Target, the Nudix hydrolase domain of Caenorhabditis elegans m7GpppN-mRNA hydrolase dcap-2: STVPTYGAILVDPEMDHVVLVQSYFAKGKNWGFPKGKINQAEPPRDAAIRETFEETGFDFGIYSEKEKKFQRFINDGMVRLYLVKNVPKDFNFQPQTRKEIRKIEWFKIDDLPTDKTDELPAYLQGNKF

Starting design, a 90-residue minibinder: MKKEELEKYLKGSRLYIEFFKAFKKVEKKKSKTKVFAIVPVKISPNERFEIEVPDVNKDELASLVSKKYPVTIIIFDEKGNIIEIIEYKR

Predicted starting complex, target first:
Amino acid sequence: STVPTYGAILVDPEMDHVVLVQSYFAKGKNWGFPKGKINQAEPPRDAAIRETFEETGFDFGIYSEKEKKFQRFINDGMVRLYLVKNVPKDFNFQPQTRKEIRKIEWFKIDDLPTDKTDELPAYLQGNKF
Amino acid sequence: MKKEELEKYLKGSRLYIEFFKAFKKVEKKKSKTKVFAIVPVKISPNERFEIEVPDVNKDELASLVSKKYPVTIIIFDEKGNIIEIIEYKR
């Protein structure tokens, strides 16, 4: 529970959409950014690259290392997401691990909630973010 | 991690989206002066958020000020020394 988690915010060239994943293990239709736990002796950026690749098939390791980092700390836990720009919208996302990721989809940033009281557009009803 | 704590992490996507939306607006500006900044945000006694921003225009950092949470902007020189700390209380 204290192992840091690393992943990515994958954004299209227009900065209008992000990639979210839905895991088999989450309750209902819960969507989140691709991420996972760091390995022993693994550099943080490498962990983000590996986990993102495992869950989406997208390898951002060839991108600039000047990514902005968005980090969340809850109790002793930490999640860091690297902002990765210019991800092709037509990239064929495929999980590289079996039975962990149910769906991978682009979501319009402006349609996603930022407040607990925000209403979802009709096409997103029943989903959790 | 307990089940409830995992669910809280999943619902935490809203904070990333909120600050990404704010920062998306900032990134569309052309900048002449670039700095490195760290932007801590106090969410609750046991939760904080932090944005690390390389190569950003100093003037654009003010758009990261939250109406909901106290925000601090820490600006560093190229050697890693703190050159400015700006606090925004809710």
């Amino acid at each position: 529970s204290t192992v840091p988690t690393y992943g990515a915010i994958l954004v299209d060239p227009e900065m209008d959409h992000v990639v979210l994943v839905q895991s088999y293990f989450a309750k209902g239709k819960n969507w989140g950014f691709p991420k996972g736990k760091i390995n022993q002796a693994e550099p943080p950026r490498d962990a983000a690259i590996r986990e993102t690749f495992e869950e989406t098939g997208f390898d951002f390791g060839i991108y600039s290392e000047k990514e902005k980092k968005f980090q969340r700390f809850i109790n002793d836990g930490m999640v860091r997401l690297y902002l990765v720009k210019n991800v092709p919208k037509d990239f064929n996302f495929q999980p590289q691990t079996r039975k962990e990721i149910r769906k991978i989809e682009w979501f319009k940033i402006d349609d996603l909630p930022t407040d607990k009281t925000d209403e979802l557009p009709a096409y997103l009803q029943g989903n959790k973010f | 991690m307990k089940k409830e704590e995992l669910e809280k992490y999943l619902k935490g996507s809203r904070l990333y989206i909120e600050f990404f939306k704010a920062f998306k607006k900032v990134e569309k500006k052309k900048s002449k002066t670039k700095v490195f900044a760290i932007v801590p945000v106090k969410i609750s006694p046991n939760e904080r958020f932090e944005i690390e921003v390389p190569d950003v225009n100093k003037d654009e950092l003010a758009s990261l000020v939250s109406k909901k949470y106290p925000v601090t902007i820490i600006i560093f020189d190229e050697k890693g020394n703190i050159i400015e700390i700006i606090e925004y209380k809710r």

The binder's first helix covers a hydrophobic surface that includes target Phe33, Phe70, Leu81 and Ile109, while its second strand pairs with target Lys69 to Asn75. All structures and binding outcomes here are computed predictions, not measurements. Residues belong to the binder unless identified as the target's.

## Mutant 1

Might p.Tyr16Leu be expected to bind more poorly? Yes, much poorer binding is predicted. Leucine still touches target Phe33, Arg72 and Leu81, but loses tyrosine's contact with target Phe70 and its hydrogen bond to the target Val79 backbone. Both ring and hydroxyl may matter.

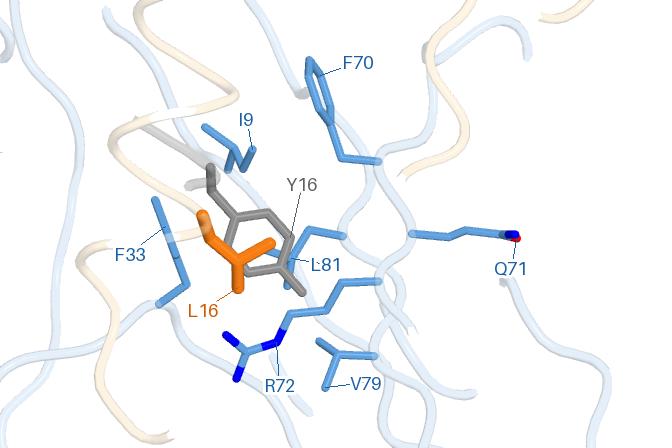
p.Tyr16Leu near target Phe70 and Val79, with the old side chain gray, the new one orange and target residues blue. In every panel, a dashed line is a polar contact in that particular model; only those that persist from model to model count as bonds in the text.

## Mutant 2

Should I prioritize p.Phe20His? No, predicted binding falls sharply. Phenylalanine nestles among target Val11, Met15, Phe70, Leu83 and Ile109. The mutant cannot be placed reliably, plausibly because a polar ring suits this greasy patch poorly.

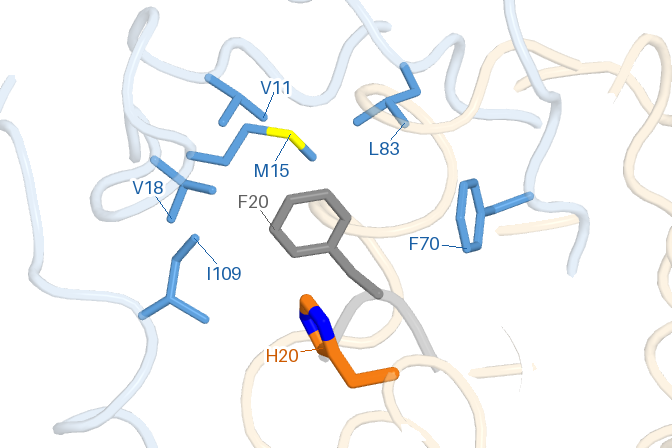
p.Phe20His laid onto the earlier pose, beside target Val11, Met15, Leu83 and Ile109.

## Mutant 3

Does p.Lys24Leu leave affinity intact? No, computed affinity drops steeply. Lysine forms a salt bridge with target Asp16 and a hydrogen bond to the target Met15 backbone. Leucine merely rests against that methionine, apparently a poor exchange.

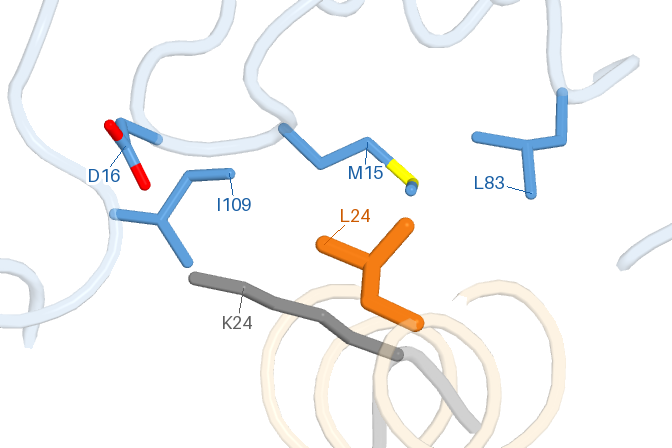
p.Lys24Leu beside target Met15 and Asp16.

## Mutant 4

If we make p.Tyr16Trp, do we lose affinity? Yes, a large loss is expected. Tryptophan keeps tyrosine's packing partners and adds target Gln71 and Val79, but the hydrogen bond to the latter's backbone disappears. Phe19 and Phe20 also lose touch with target Phe70, suggesting that the larger ring disturbs its neighbors.

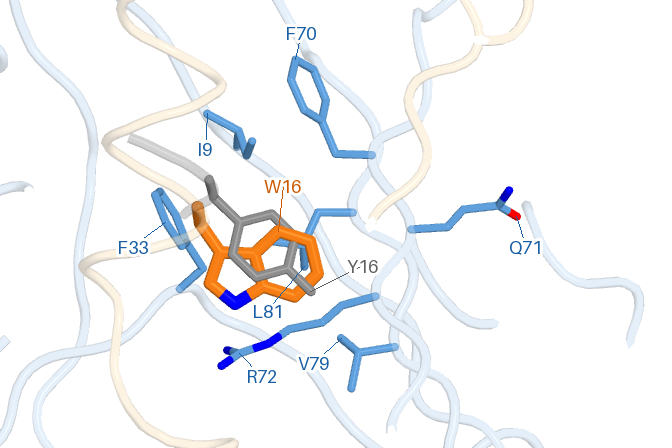
p.Tyr16Trp among target Phe70, Gln71 and Val79.

## Mutant 5

I'm considering ordering p.Ser13Asp/p.Phe23Tyr. Does it bind better or worse than the running best? Better, by prediction, and both mutations carry forward. Serine only touches target Phe33; aspartate adds a hydrogen bond to its backbone and a salt bridge with target Lys35. The ring at position 23 trades target Lys68 for the hydrophobic target Met15, Phe70 and Leu83. Either mutation, or both, could be responsible.

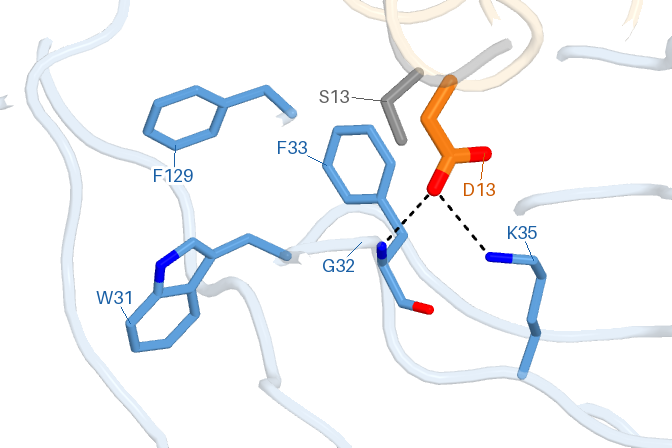
p.Ser13Asp beside target Phe33 and Lys35.

## Mutant 6

Might p.Asp13Ile bind more poorly? Yes, weaker binding is expected. Isoleucine reaches additional neighbors, including target Leu20, Leu112 and Phe129, but gives up aspartate's hydrogen bond and salt bridge. Those polar links seem worth more than the extra packing.

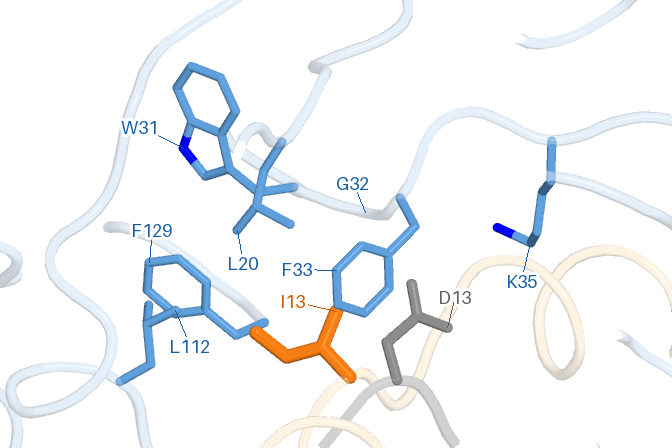
p.Asp13Ile among target Leu20, Phe33, Lys35 and Phe129.

## Mutant 7

Does p.Lys21Glu deserve priority? No, modelled binding is far weaker. Lysine lies against target Ile109 and Thr114 and hydrogen-bonds to the target Leu112 backbone. Glutamate keeps only the first contact and sits near target Asp110. The pose shifts, plausibly through repulsion between the acids.

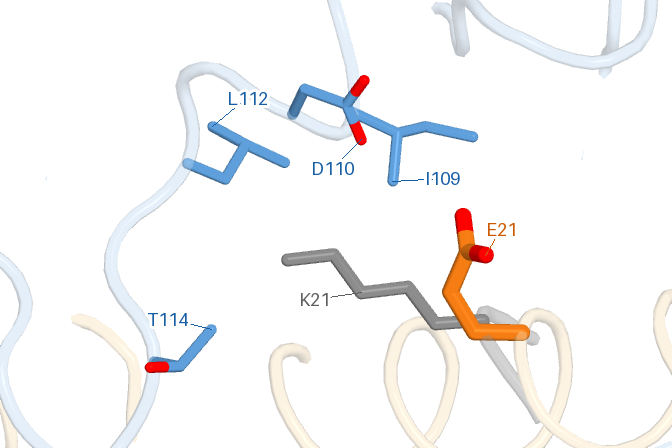
p.Lys21Glu near target Ile109, Asp110, Leu112 and Thr114.

## Mutant 8

Does p.Tyr9Ala/p.Tyr16Phe leave affinity intact? Yes, predicted affinity is about the same, and neither mutation is kept. Tyr9 only grazes target Arg72 and Ile74, whereas alanine meets target Asn30. Phe16 retains most of the ring's packing but loses hydrogen bonds to the backbones of target Arg72 and Val79. The mutations could be individually neutral or could cancel.

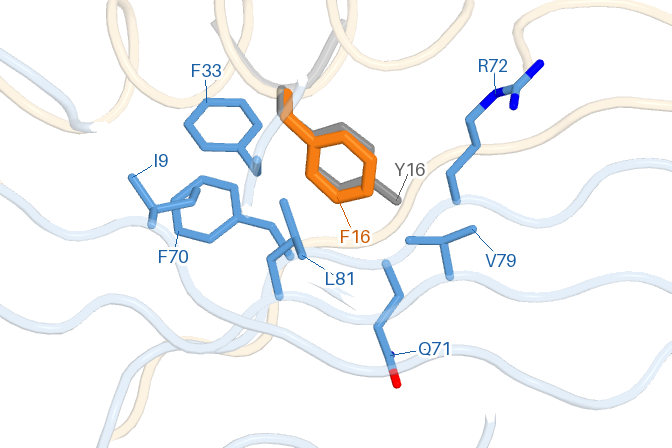
p.Tyr16Phe among target Phe70, Arg72 and Val79.

## Mutant 9

If we make p.Tyr16Trp/p.Lys24Tyr, do we lose affinity? Yes, computed affinity plunges, and no dependable pose emerges. The pair removes Tyr16's hydrogen-bonding hydroxyl and the charge that pairs with target Asp16. Tryptophan is already costly alone, so the share due to Tyr24 is unclear.

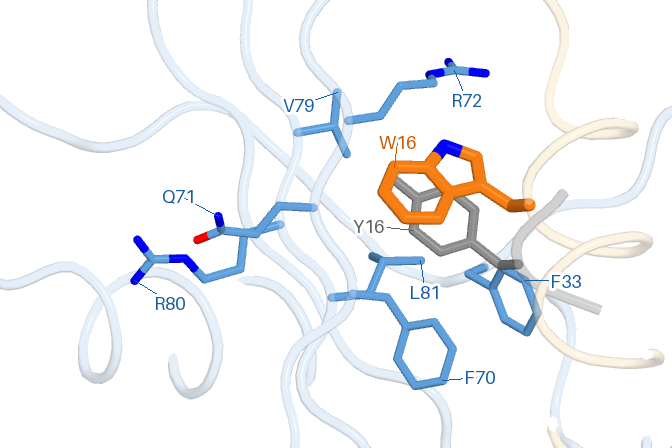
p.Tyr16Trp near target Phe33, Phe70 and Leu81.

## Mutant 10

Would p.Leu15Ile/p.Phe20Arg bind better or worse than the running best? Far worse, by prediction. Leu15 touches target Arg72, and Phe20 fills the patch around target Val11 and Leu83; the mutant's placement is too uncertain to assign contacts. Burying arginine's charge is a likely problem, though the pair does not isolate it.

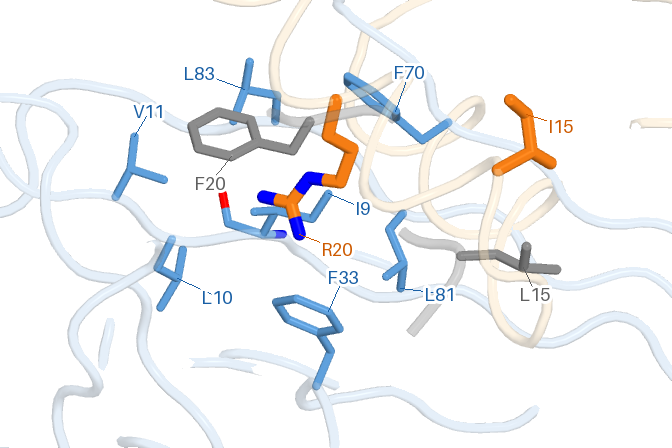
p.Leu15Ile/p.Phe20Arg laid onto the earlier pose, near target Val11, Phe70 and Leu83.

## Mutant 11

Might p.Tyr9Ala alone bind more poorly? No, it is expected to bind better, and it becomes the running best. Tyrosine's marginal contacts give way to alanine packing against target Asn30 and Trp31. The pose shifts, bringing Leu6 against target Phe107 and Leu112. Removing bulk may let the helix settle differently.

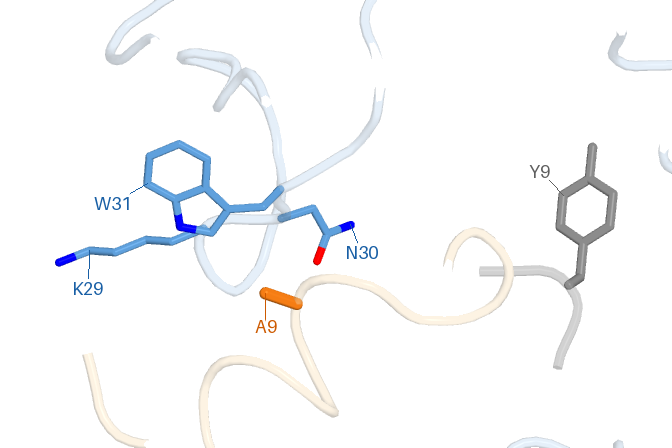
p.Tyr9Ala near target Asn30 and Trp31, with the old binder laid onto the new pose.

## Mutant 12

Should I prioritize p.Leu6His? Yes, predicted binding rises, and the mutation is kept. Leucine touches target Trp31, Phe107, Leu112 and Pro113, whereas histidine finds no lasting partner. Arg14 regains a hydrogen bond to the target Phe129 backbone and Tyr23 meets target Met15 again, but the contacts do not clearly explain the gain.

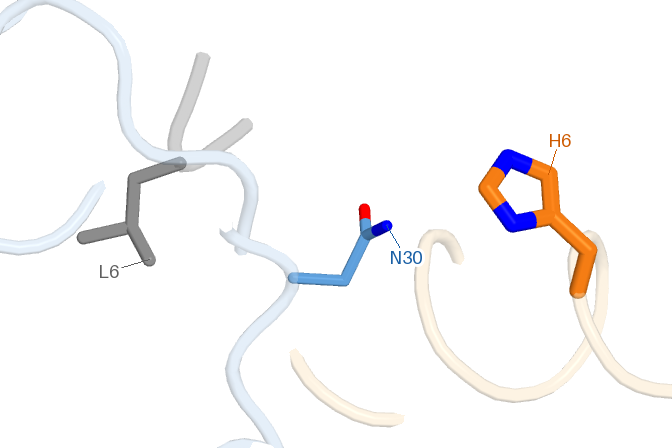
p.Leu6His near target Asn30, with the old binder laid onto the new pose.

## Mutant 13

Does p.Tyr16Phe alone leave affinity intact? No, modelled affinity drops. The ring keeps most neighbors but cannot hydrogen-bond to the backbones of target Arg72 and Val79. This points to the hydroxyl's value and suggests that Ala9 offsets its loss in mutant 8.

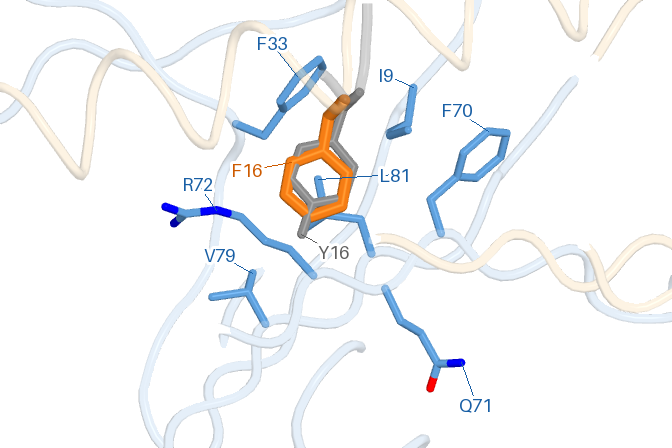
p.Tyr16Phe beside target Ile9, Arg72 and Val79.

## Mutant 14

Do we lose affinity with p.Leu15Lys? No, computed affinity is similar, and the running best stands. Leucine only brushes target Arg72. Lysine forms a salt bridge with target Asp115 but sits near that arginine's positive charge, while Asp13 and Arg14 lose hydrogen bonds to the target backbone. Gains and losses may balance.

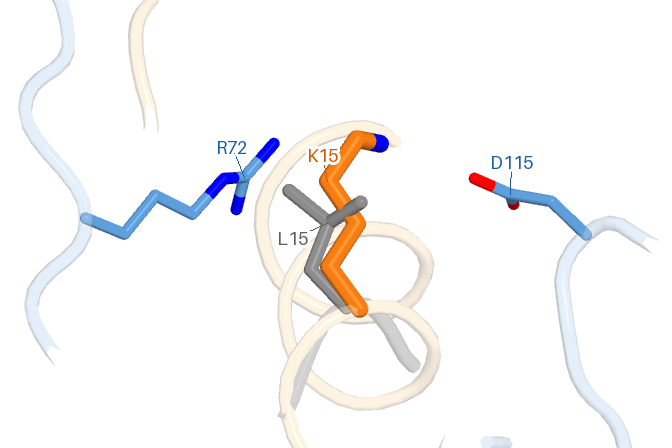
p.Leu15Lys near target Arg72 and Asp115.

## Mutant 15

If I order p.Leu15Lys/p.Glu52Phe, should I expect better or worse binding? Worse binding is predicted. Lys15 again pairs with target Asp115. Phe52 keeps the strand's backbone pairing and touches target Glu67, but loses glutamate's salt bridge with target Lys69 and hydrogen bond to target Gln71, and the pose shifts. Since Lys15 alone is neutral, these losses are the likelier cause.

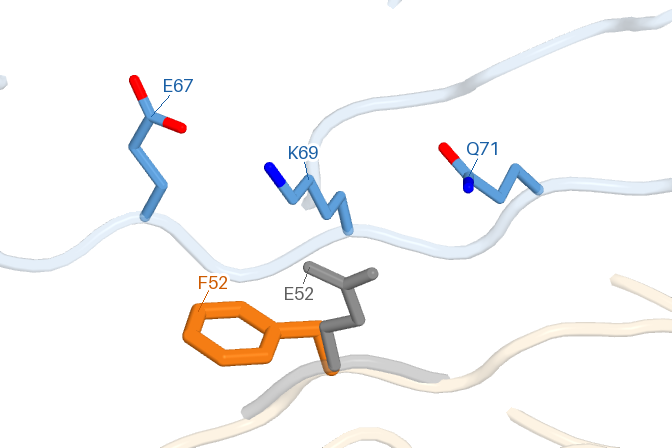
p.Glu52Phe beside target Glu67, Lys69 and Gln71.

## Mutant 16

Might p.Glu18Pro/p.Glu47Gln bind more poorly? Yes, far poorer binding is expected. Position 18 still touches target Thr114, but proline may distort the helix. Position 47 still touches target Ile74, but its salt bridge with target Arg72 becomes a hydrogen bond. The two effects cannot be separated.

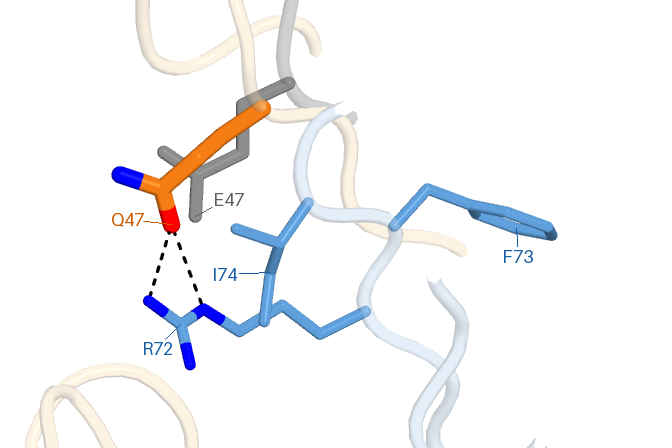
p.Glu47Gln beside target Arg72, Phe73 and Ile74.

## What the target wants

The overall best design carries p.Leu6His/p.Tyr9Ala/p.Ser13Asp/p.Phe23Tyr and is predicted to bind far better than the start, with a confidently modelled interface.

Its sequence: MKKEEHEKALKGDRLYIEFFKAYKKVEKKKSKTKVFAIVPVKISPNERFEIEVPDVNKDELASLVSKKYPVTIIIFDEKGNIIEIIEYKR

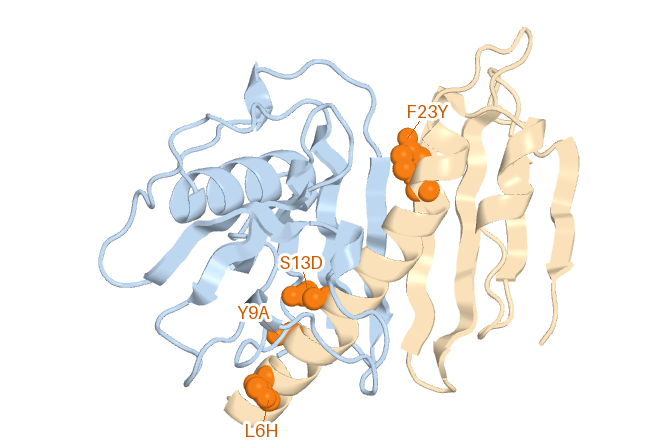
The whole final complex, with the target pale blue, the binder pale orange and side chains that differ from the start as orange spheres.

The predictions favor a helix anchored by Tyr16, whose ring packs while its hydroxyl bonds to the target backbone, and by Phe20 in the hydrophobic patch. Around them, they favor complementary charges: Asp13 facing target Lys35, Lys24 facing target Asp16, and lysine rather than an acid at 21, near target Asp110. Small Ala9 is preferred, as is His6 for unclear reasons; Tyr23 is supported only together with Asp13.

Along the paired strand, the predictions favor keeping Glu47 and Glu52 opposite target Arg72 and Lys69, though that evidence comes from double mutants. They disfavor resizing Tyr16 or removing its hydroxyl, putting polar residues at 20, trading salt bridges for hydrophobic contact and, possibly, placing proline within the helix.